Engineer: The target is a beta-lactamase-inhibitor-like, PepSY-like domain-containing protein from Methylomonas: MFNRKALITTLLVCLLGANAEAAEVTEVSFDALPEAVKTTARGIIDKQSISKISQVNDNSLIRFELEADKIQNDKSVVRLDLVIAANGKLMKLAREVPYYSLSYPQMQLIEKRYPGIKVTEAESVDIHFFDVVGDMAGKPVKFRLYEDGLIEDQSAP

The starting minibinder is: MSNAERMKEAVEEAKEAIEKLLDKIDEADAPGSGASKEAKLRLRRTLEANSAMVAFAKEFIASGDVADDEKFEKYYGDLKELLEEMRREIAA

Here is the predicted structure of the unmutated complex.
Amino acid sequence: MFNRKALITTLLVCLLGANAEAAEVTEVSFDALPEAVKTTARGIIDKQSISKISQVNDNSLIRFELEADKIQNDKSVVRLDLVIAANGKLMKLAREVPYYSLSYPQMQLIEKRYPGIKVTEAESVDIHFFDVVGDMAGKPVKFRLYEDGLIEDQSAP
Amino acid sequence: MSNAERMKEAVEEAKEAIEKLLDKIDEADAPGSGASKEAKLRLRRTLEANSAMVAFAKEFIASGDVADDEKFEKYYGDLKELLEEMRREIAA
């Protein structure tokens, strides 16, 4: 069994430490989800396969995190972690994978960059955002916008 | 036997065991089987791991890197460990 939650949670908390302390995380039921979020979740996973649902309130930006098992067409199962904005748009889909879910050529690249590595945990991650470019009275601006309303400034330092 | 021949043999053994594991999953899904939700999920996770490792091993063989003894010992060892775990699940 993977120790995924301990490792990934620790890394995320370290990278987002101040945000994690400010964020309010509340476990919620499926029935308490906004209808748009329920619709998106049903399109990806079975309600009965959900093991945990969290509402995350981060500086008044609301998103929902769902952990579920998804049975595949080949009868196997994968663990999914979903992040869905309150408006029902999928922000992130992550699959826990062992190293051999990477292709062998991908493993060759990793071994070249990190000689002697022993991969203990990996996650296949799809993230959705907009990269936006604009002008404010002659000053160029660049940022990322997430479906929950989070904005990450990408302008050159 | 060469490293490649040993790896190919293990891949074929794993593929054969996967067919039996699929039968085991079908038995566990059948009405009246008595299998717990946890037992069913364990079988399906075992299937995912072994299917992924078989695909990885085939690419490793095709790359020719299977001739590298250090890499062979690592990946062959991991494949055999997964295969043994799958066989235990089939037998349970």

Where does it sit?

Analyst: Its second helix spans two target patches, one around Lys75, Ser76 and Val77, the other around Tyr100 and Tyr104. These structures and outcomes come from computation rather than measurement, so real binding may differ.

Engineer: What does Tyr75Glu/Asp78Arg do to the binder?

Analyst: It is predicted to impair binding severely. Binder Tyr75 hydrogen-bonds to target Glu111, whereas glutamate puts like charges together, a plausible penalty. Arg78 keeps the hydrogen bond to target Tyr99.

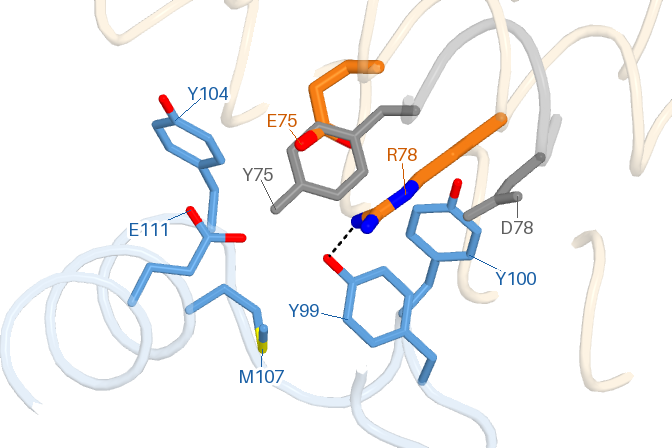
Asp78Arg and Tyr75Glu near target Tyr99 and Glu111, with old side chains gray, new ones orange and target residues blue. The close-ups each come from a single predicted structure, whose polar contacts are dashed; the discussion ignores those that don't recur across predictions.

Engineer: And Leu22Tyr/Phe56Val?

Analyst: That is predicted to diminish binding. Tyr22 adds a hydrogen bond to the backbone of target Asp74, but the smaller Val56 no longer reaches target Ser103 and Tyr104, keeping only Tyr100 and Met107.

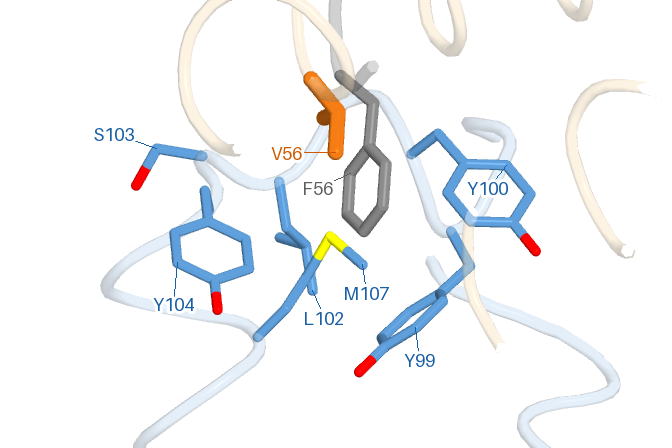
Phe56Val beside target Tyr100, Ser103, Tyr104 and Met107.

Engineer: What about Asp26Ile/Ala52Ile/Asp65Ala?

Analyst: The design is predicted to be very damaging. Ile52 fits closer against target Tyr100 and Ser101, but removing the aspartates costs a salt bridge to target Lys75 and a hydrogen bond to target Tyr104, which may matter more.

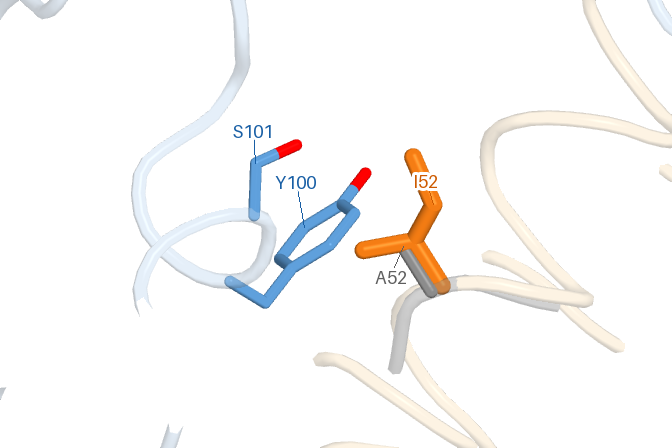
Ala52Ile beside target Tyr100 and Ser101.

Engineer: How does Ala52Trp/Glu59Ile fare?

Analyst: It is predicted to impair binding. Trp52 rests against target Tyr100 and Ser101, which alanine only grazes. Ile59 touches target Tyr104, but its nonpolar side chain cannot reproduce glutamate's hydrogen bond to that backbone.

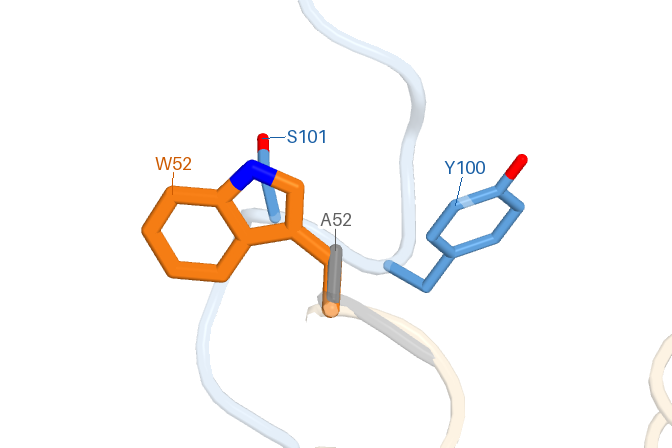
Ala52Trp beside target Tyr100 and Ser101.

Engineer: What happens with Arg44Ile/Phe56Ala/Phe60Met?

Analyst: Together they are predicted to diminish binding sharply, and the binder cannot be placed reliably. Arg44 normally grips the target's Lys75 patch and both phenylalanines meet target Tyr104, so both patches probably suffer.

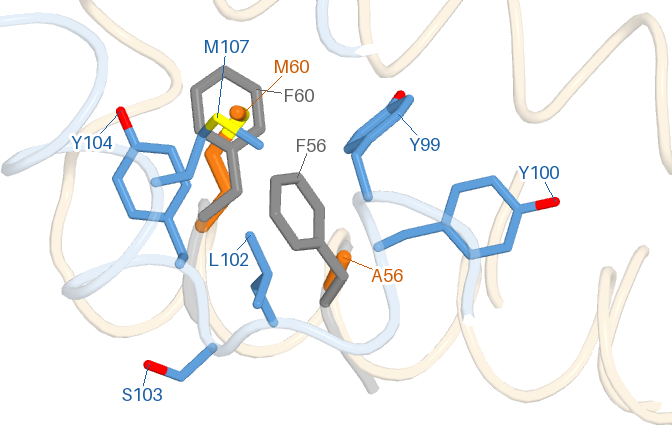
Phe56Ala and Phe60Met, overlaid on the earlier pose, near target Tyr100, Tyr104 and Met107.

Engineer: And Arg44Tyr/Glu59Gln?

Analyst: This pair is predicted to be damaging. Gln59 preserves the hydrogen bond to target Tyr104's backbone. Tyr44, however, finds no stable partner, and binder Leu22 and Leu47 leave target Lys75, suggesting that arginine secures this end.

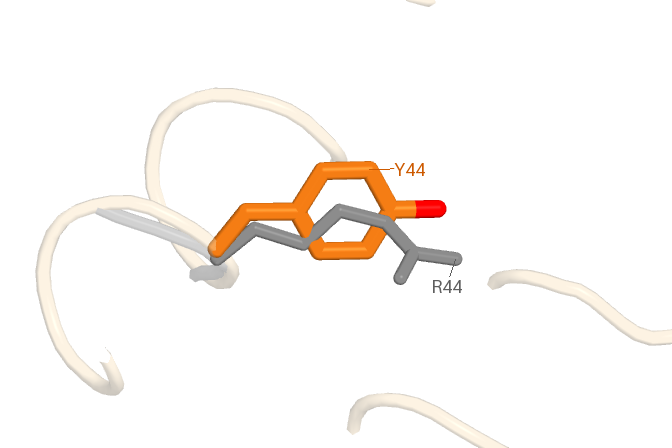
Arg44Tyr, with the old binder overlaid on the new pose and no target residue near enough to draw.

Engineer: How about Ala49Val/Met53Tyr?

Analyst: It is predicted to impair binding. Val49 brushes target Pro98, and Tyr53 meets target Tyr100 as methionine does. These contacts leave the decline unexplained.

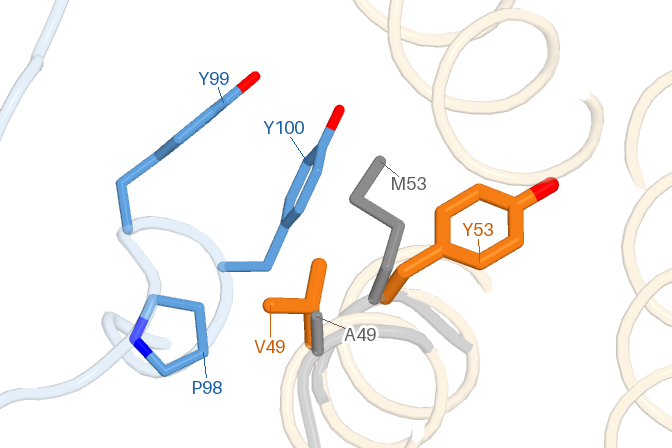
Ala49Val and Met53Tyr near target Pro98 and Tyr100.

Engineer: What of Leu47Asn/Tyr75Phe?

Analyst: These replacements are predicted to be highly damaging. Asn47 trades leucine's contact with target Lys75 and Ser76 for a hydrogen bond to target Asp74's backbone. Phe75 lies against target Tyr100 and Tyr104 but lacks the hydroxyl that bonds to target Glu111.

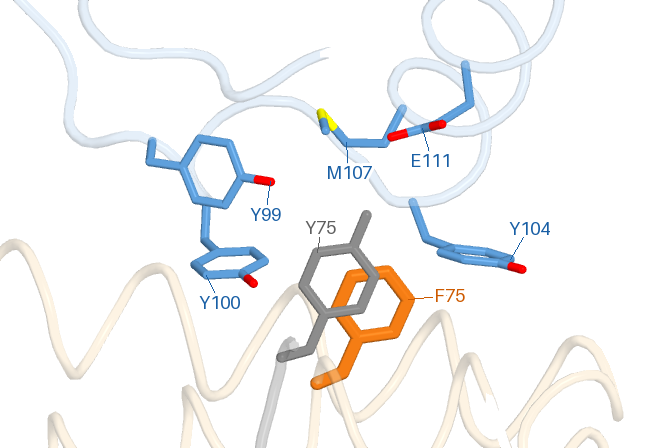
Tyr75Phe near target Tyr100, Tyr104 and Glu111.

Engineer: And Asp26Phe/Leu41Phe?

Analyst: The design is predicted to diminish binding. Phe26 cannot form aspartate's salt bridge to target Lys75, and Phe41 meets target Lys70 instead of Asp69. The binder shifts, pulling its Leu22 off target Lys75 too.

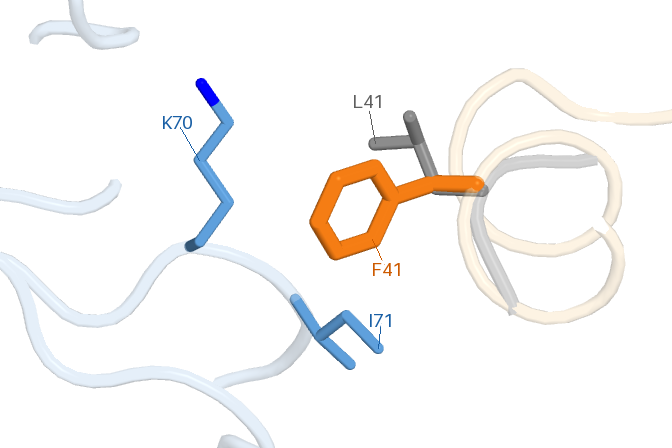
Leu41Phe near target Lys70 and Ile71, with the old binder overlaid on the new pose.

Engineer: What does Glu48Asp/Ser51Arg/Glu59Gln do?

Analyst: It is predicted to improve binding, and becomes the best design so far. Where serine has no steady partner, Arg51 forms a salt bridge and a backbone hydrogen bond with target Asp74. Asp48 keeps target Ser76 and adds Pro98, while Gln59 retains the bond to target Tyr104's backbone. The new charge pair is a plausible cause, though no design isolates it.

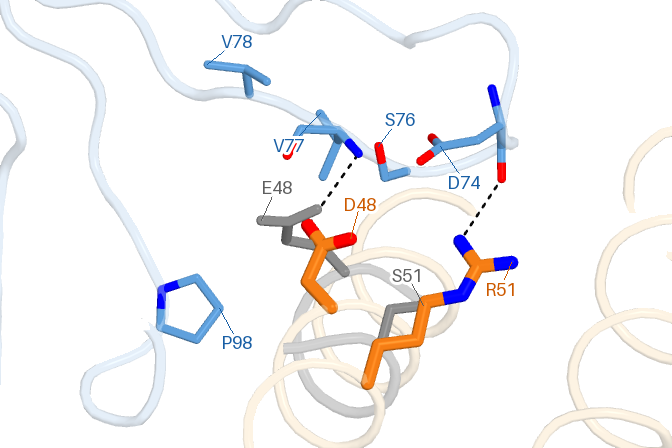
Glu48Asp and Ser51Arg near target Asp74, Ser76 and Pro98.

Engineer: Carrying those three forward, what about Arg44Leu/Gln59Met?

Analyst: That is predicted to impair binding greatly. Leu44 loses arginine's hold on target Ile71 and Lys75 through Val77. Met59 touches target Pro105 but gives up the hydrogen bond to Tyr104's backbone, and the binder moves.

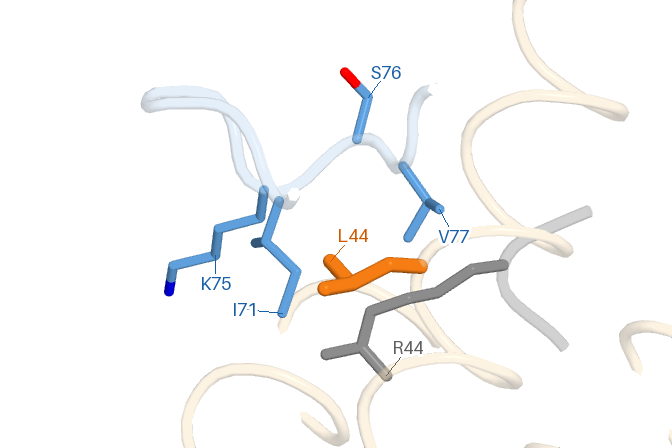
Arg44Leu near target Ile71, Lys75, Ser76 and Val77.

Engineer: And Phe56Leu/Tyr75Phe?

Analyst: They are predicted to be very damaging. Leu56 keeps most of phenylalanine's partners, losing target Ser103. In the best design so far, binder Tyr75 hydrogen-bonds to target Gln108 and Glu111. Phe75 can do neither, and other polar contacts along the binder's third helix disappear too.

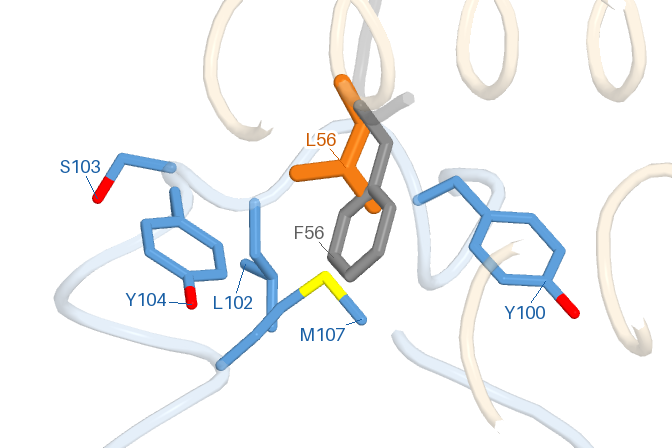
Phe56Leu near target Tyr100, Ser103, Tyr104 and Met107.

Engineer: How does Ser63Ile/Asp78Ile turn out?

Analyst: It is predicted to diminish binding substantially. Ile63 extends serine's contact with target Tyr104 to Pro105. Ile78 stays against target Tyr100 but forfeits aspartate's hydrogen bond there and its salt bridge to target Lys118, which nonpolar contact apparently cannot make up for.

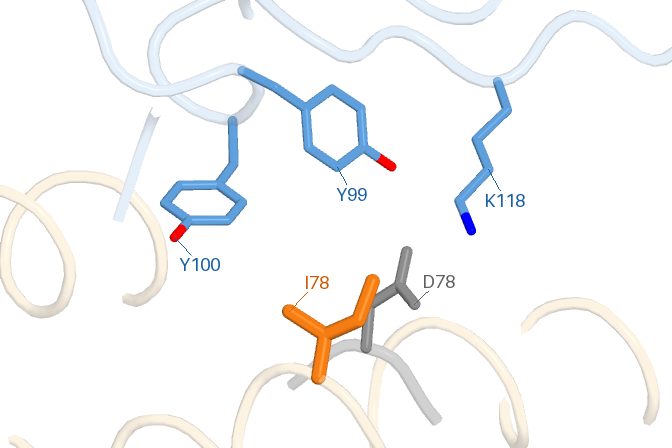
Asp78Ile near target Tyr99, Tyr100 and Lys118.

Engineer: What about Leu41Tyr/Phe56His/Asp78Lys?

Analyst: The combination is predicted to impair binding severely. Tyr41 gains a hydrogen bond to target Arg79, and His56 one to target Leu102's backbone. However, Lys78 reverses the charge that pairs with target Lys118, and histidine is less hydrophobic than phenylalanine. Either could contribute.

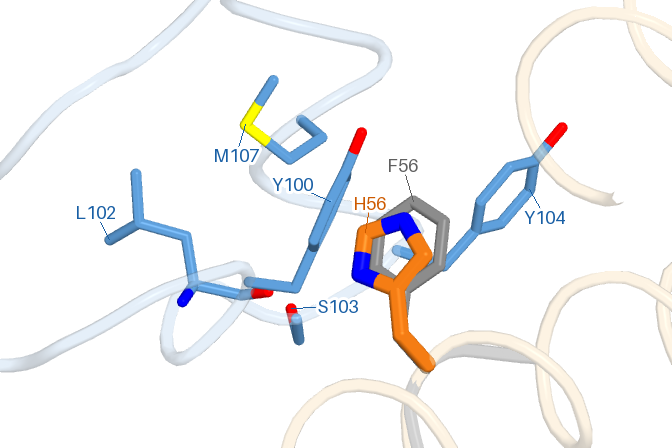
Phe56His near target Tyr100, Leu102, Tyr104 and Met107.

Engineer: And Arg44Glu/Asp48Gln?

Analyst: This design is predicted to be strongly damaging. Gln48 gains a hydrogen bond to target Val77's backbone, but the shorter, acidic Glu44 touches only Val77, losing arginine's other partners and its bond to target Lys75's backbone.

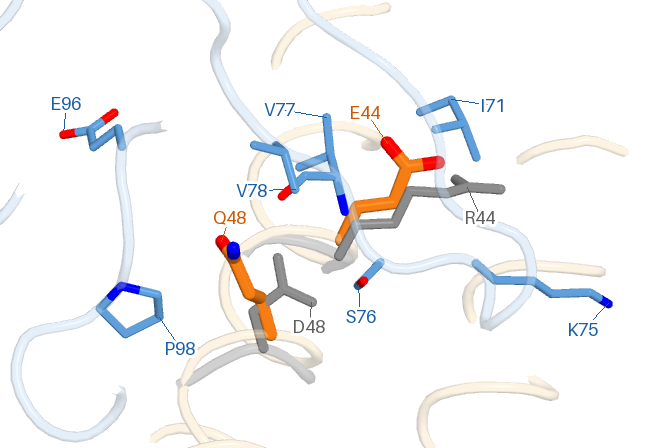
Arg44Glu and Asp48Gln near target Lys75, Ser76, Val77 and Pro98.

Engineer: What happens with Asp48Ala/Ala67Val?

Analyst: It is predicted to boost binding, making this the best design so far. Ala48 only skims target Ser76, Val77 and Pro98, and loop position 67 has no lasting target contact before or after. Binder Arg45 regains target Val77, and Arg51 settles against target Asp74. Removing a carboxylate beside nonpolar residues may help, but the replacements' effects cannot be separated.

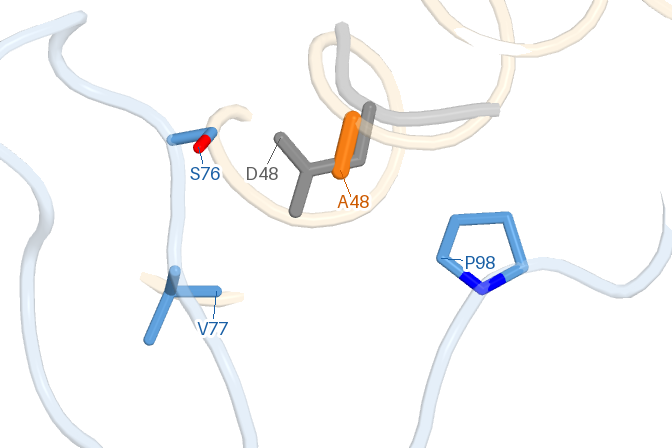
Asp48Ala near target Ser76, Val77 and Pro98.

Engineer: From there, what does Leu22Trp/Ala48Phe/Tyr75His do?

Analyst: It is predicted to diminish binding. Trp22 hydrogen-bonds to target Asp74's backbone, and Phe48 lies against target Ser76, Val78 and Pro98. His75 bonds to target Tyr99 instead of Gln108 and Glu111, and binder Lys71 and Lys74 lose those same partners, possibly outweighing the gains.

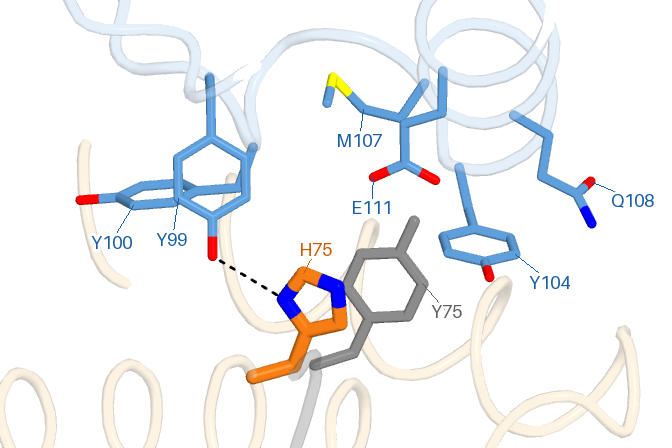
Tyr75His near target Tyr99, Gln108 and Glu111.

Engineer: Which design is best overall?

Analyst: The one with Glu48Ala/Ser51Arg/Glu59Gln/Ala67Val relative to the start. It is predicted to improve binding greatly, with a confidently modelled interface: MSNAERMKEAVEEAKEAIEKLLDKIDEADAPGSGASKEAKLRLRRTLAANRAMVAFAKQFIASGDVVDDEKFEKYYGDLKELLEEMRREIAA

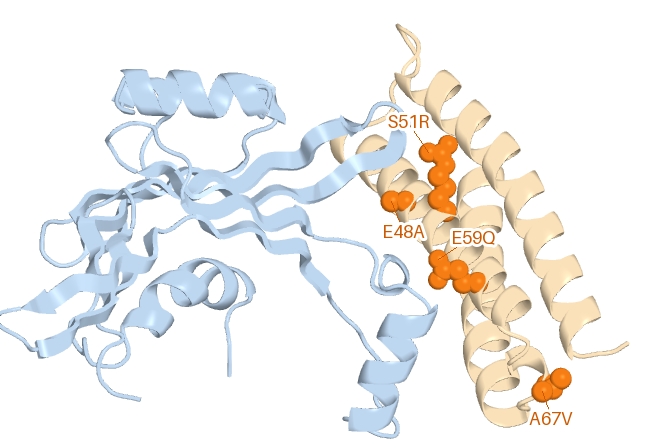
The final complex, with the target pale blue, the binder pale orange and the changed side chains as orange spheres.

Engineer: So what does this target want from a binder?

Analyst: Replacements always come in groups here, so each position's role is an inference. At the first patch, the predictions favor binder Arg44 lying along target Lys75 to Val77, Arg51 pairing with target Asp74, and an acidic residue at 26 facing target Lys75, supported by leucines at 22 and 47. Small, uncharged alanine suits binder position 48.

At the second patch, they favor binder Phe56 against target Tyr100, Tyr104 and Met107, with Phe60 alongside and hydrogen-bonding side chains at 59 and 65 for target Tyr104. The binder's third helix does best with Tyr75 bonding to target Gln108 and Glu111, and Asp78 pairing with target Lys118.

They argue against replacing binder Arg44, shrinking Phe56, removing Tyr75's hydroxyl, putting a positive charge at 78, or trading established polar contacts for hydrophobic bulk.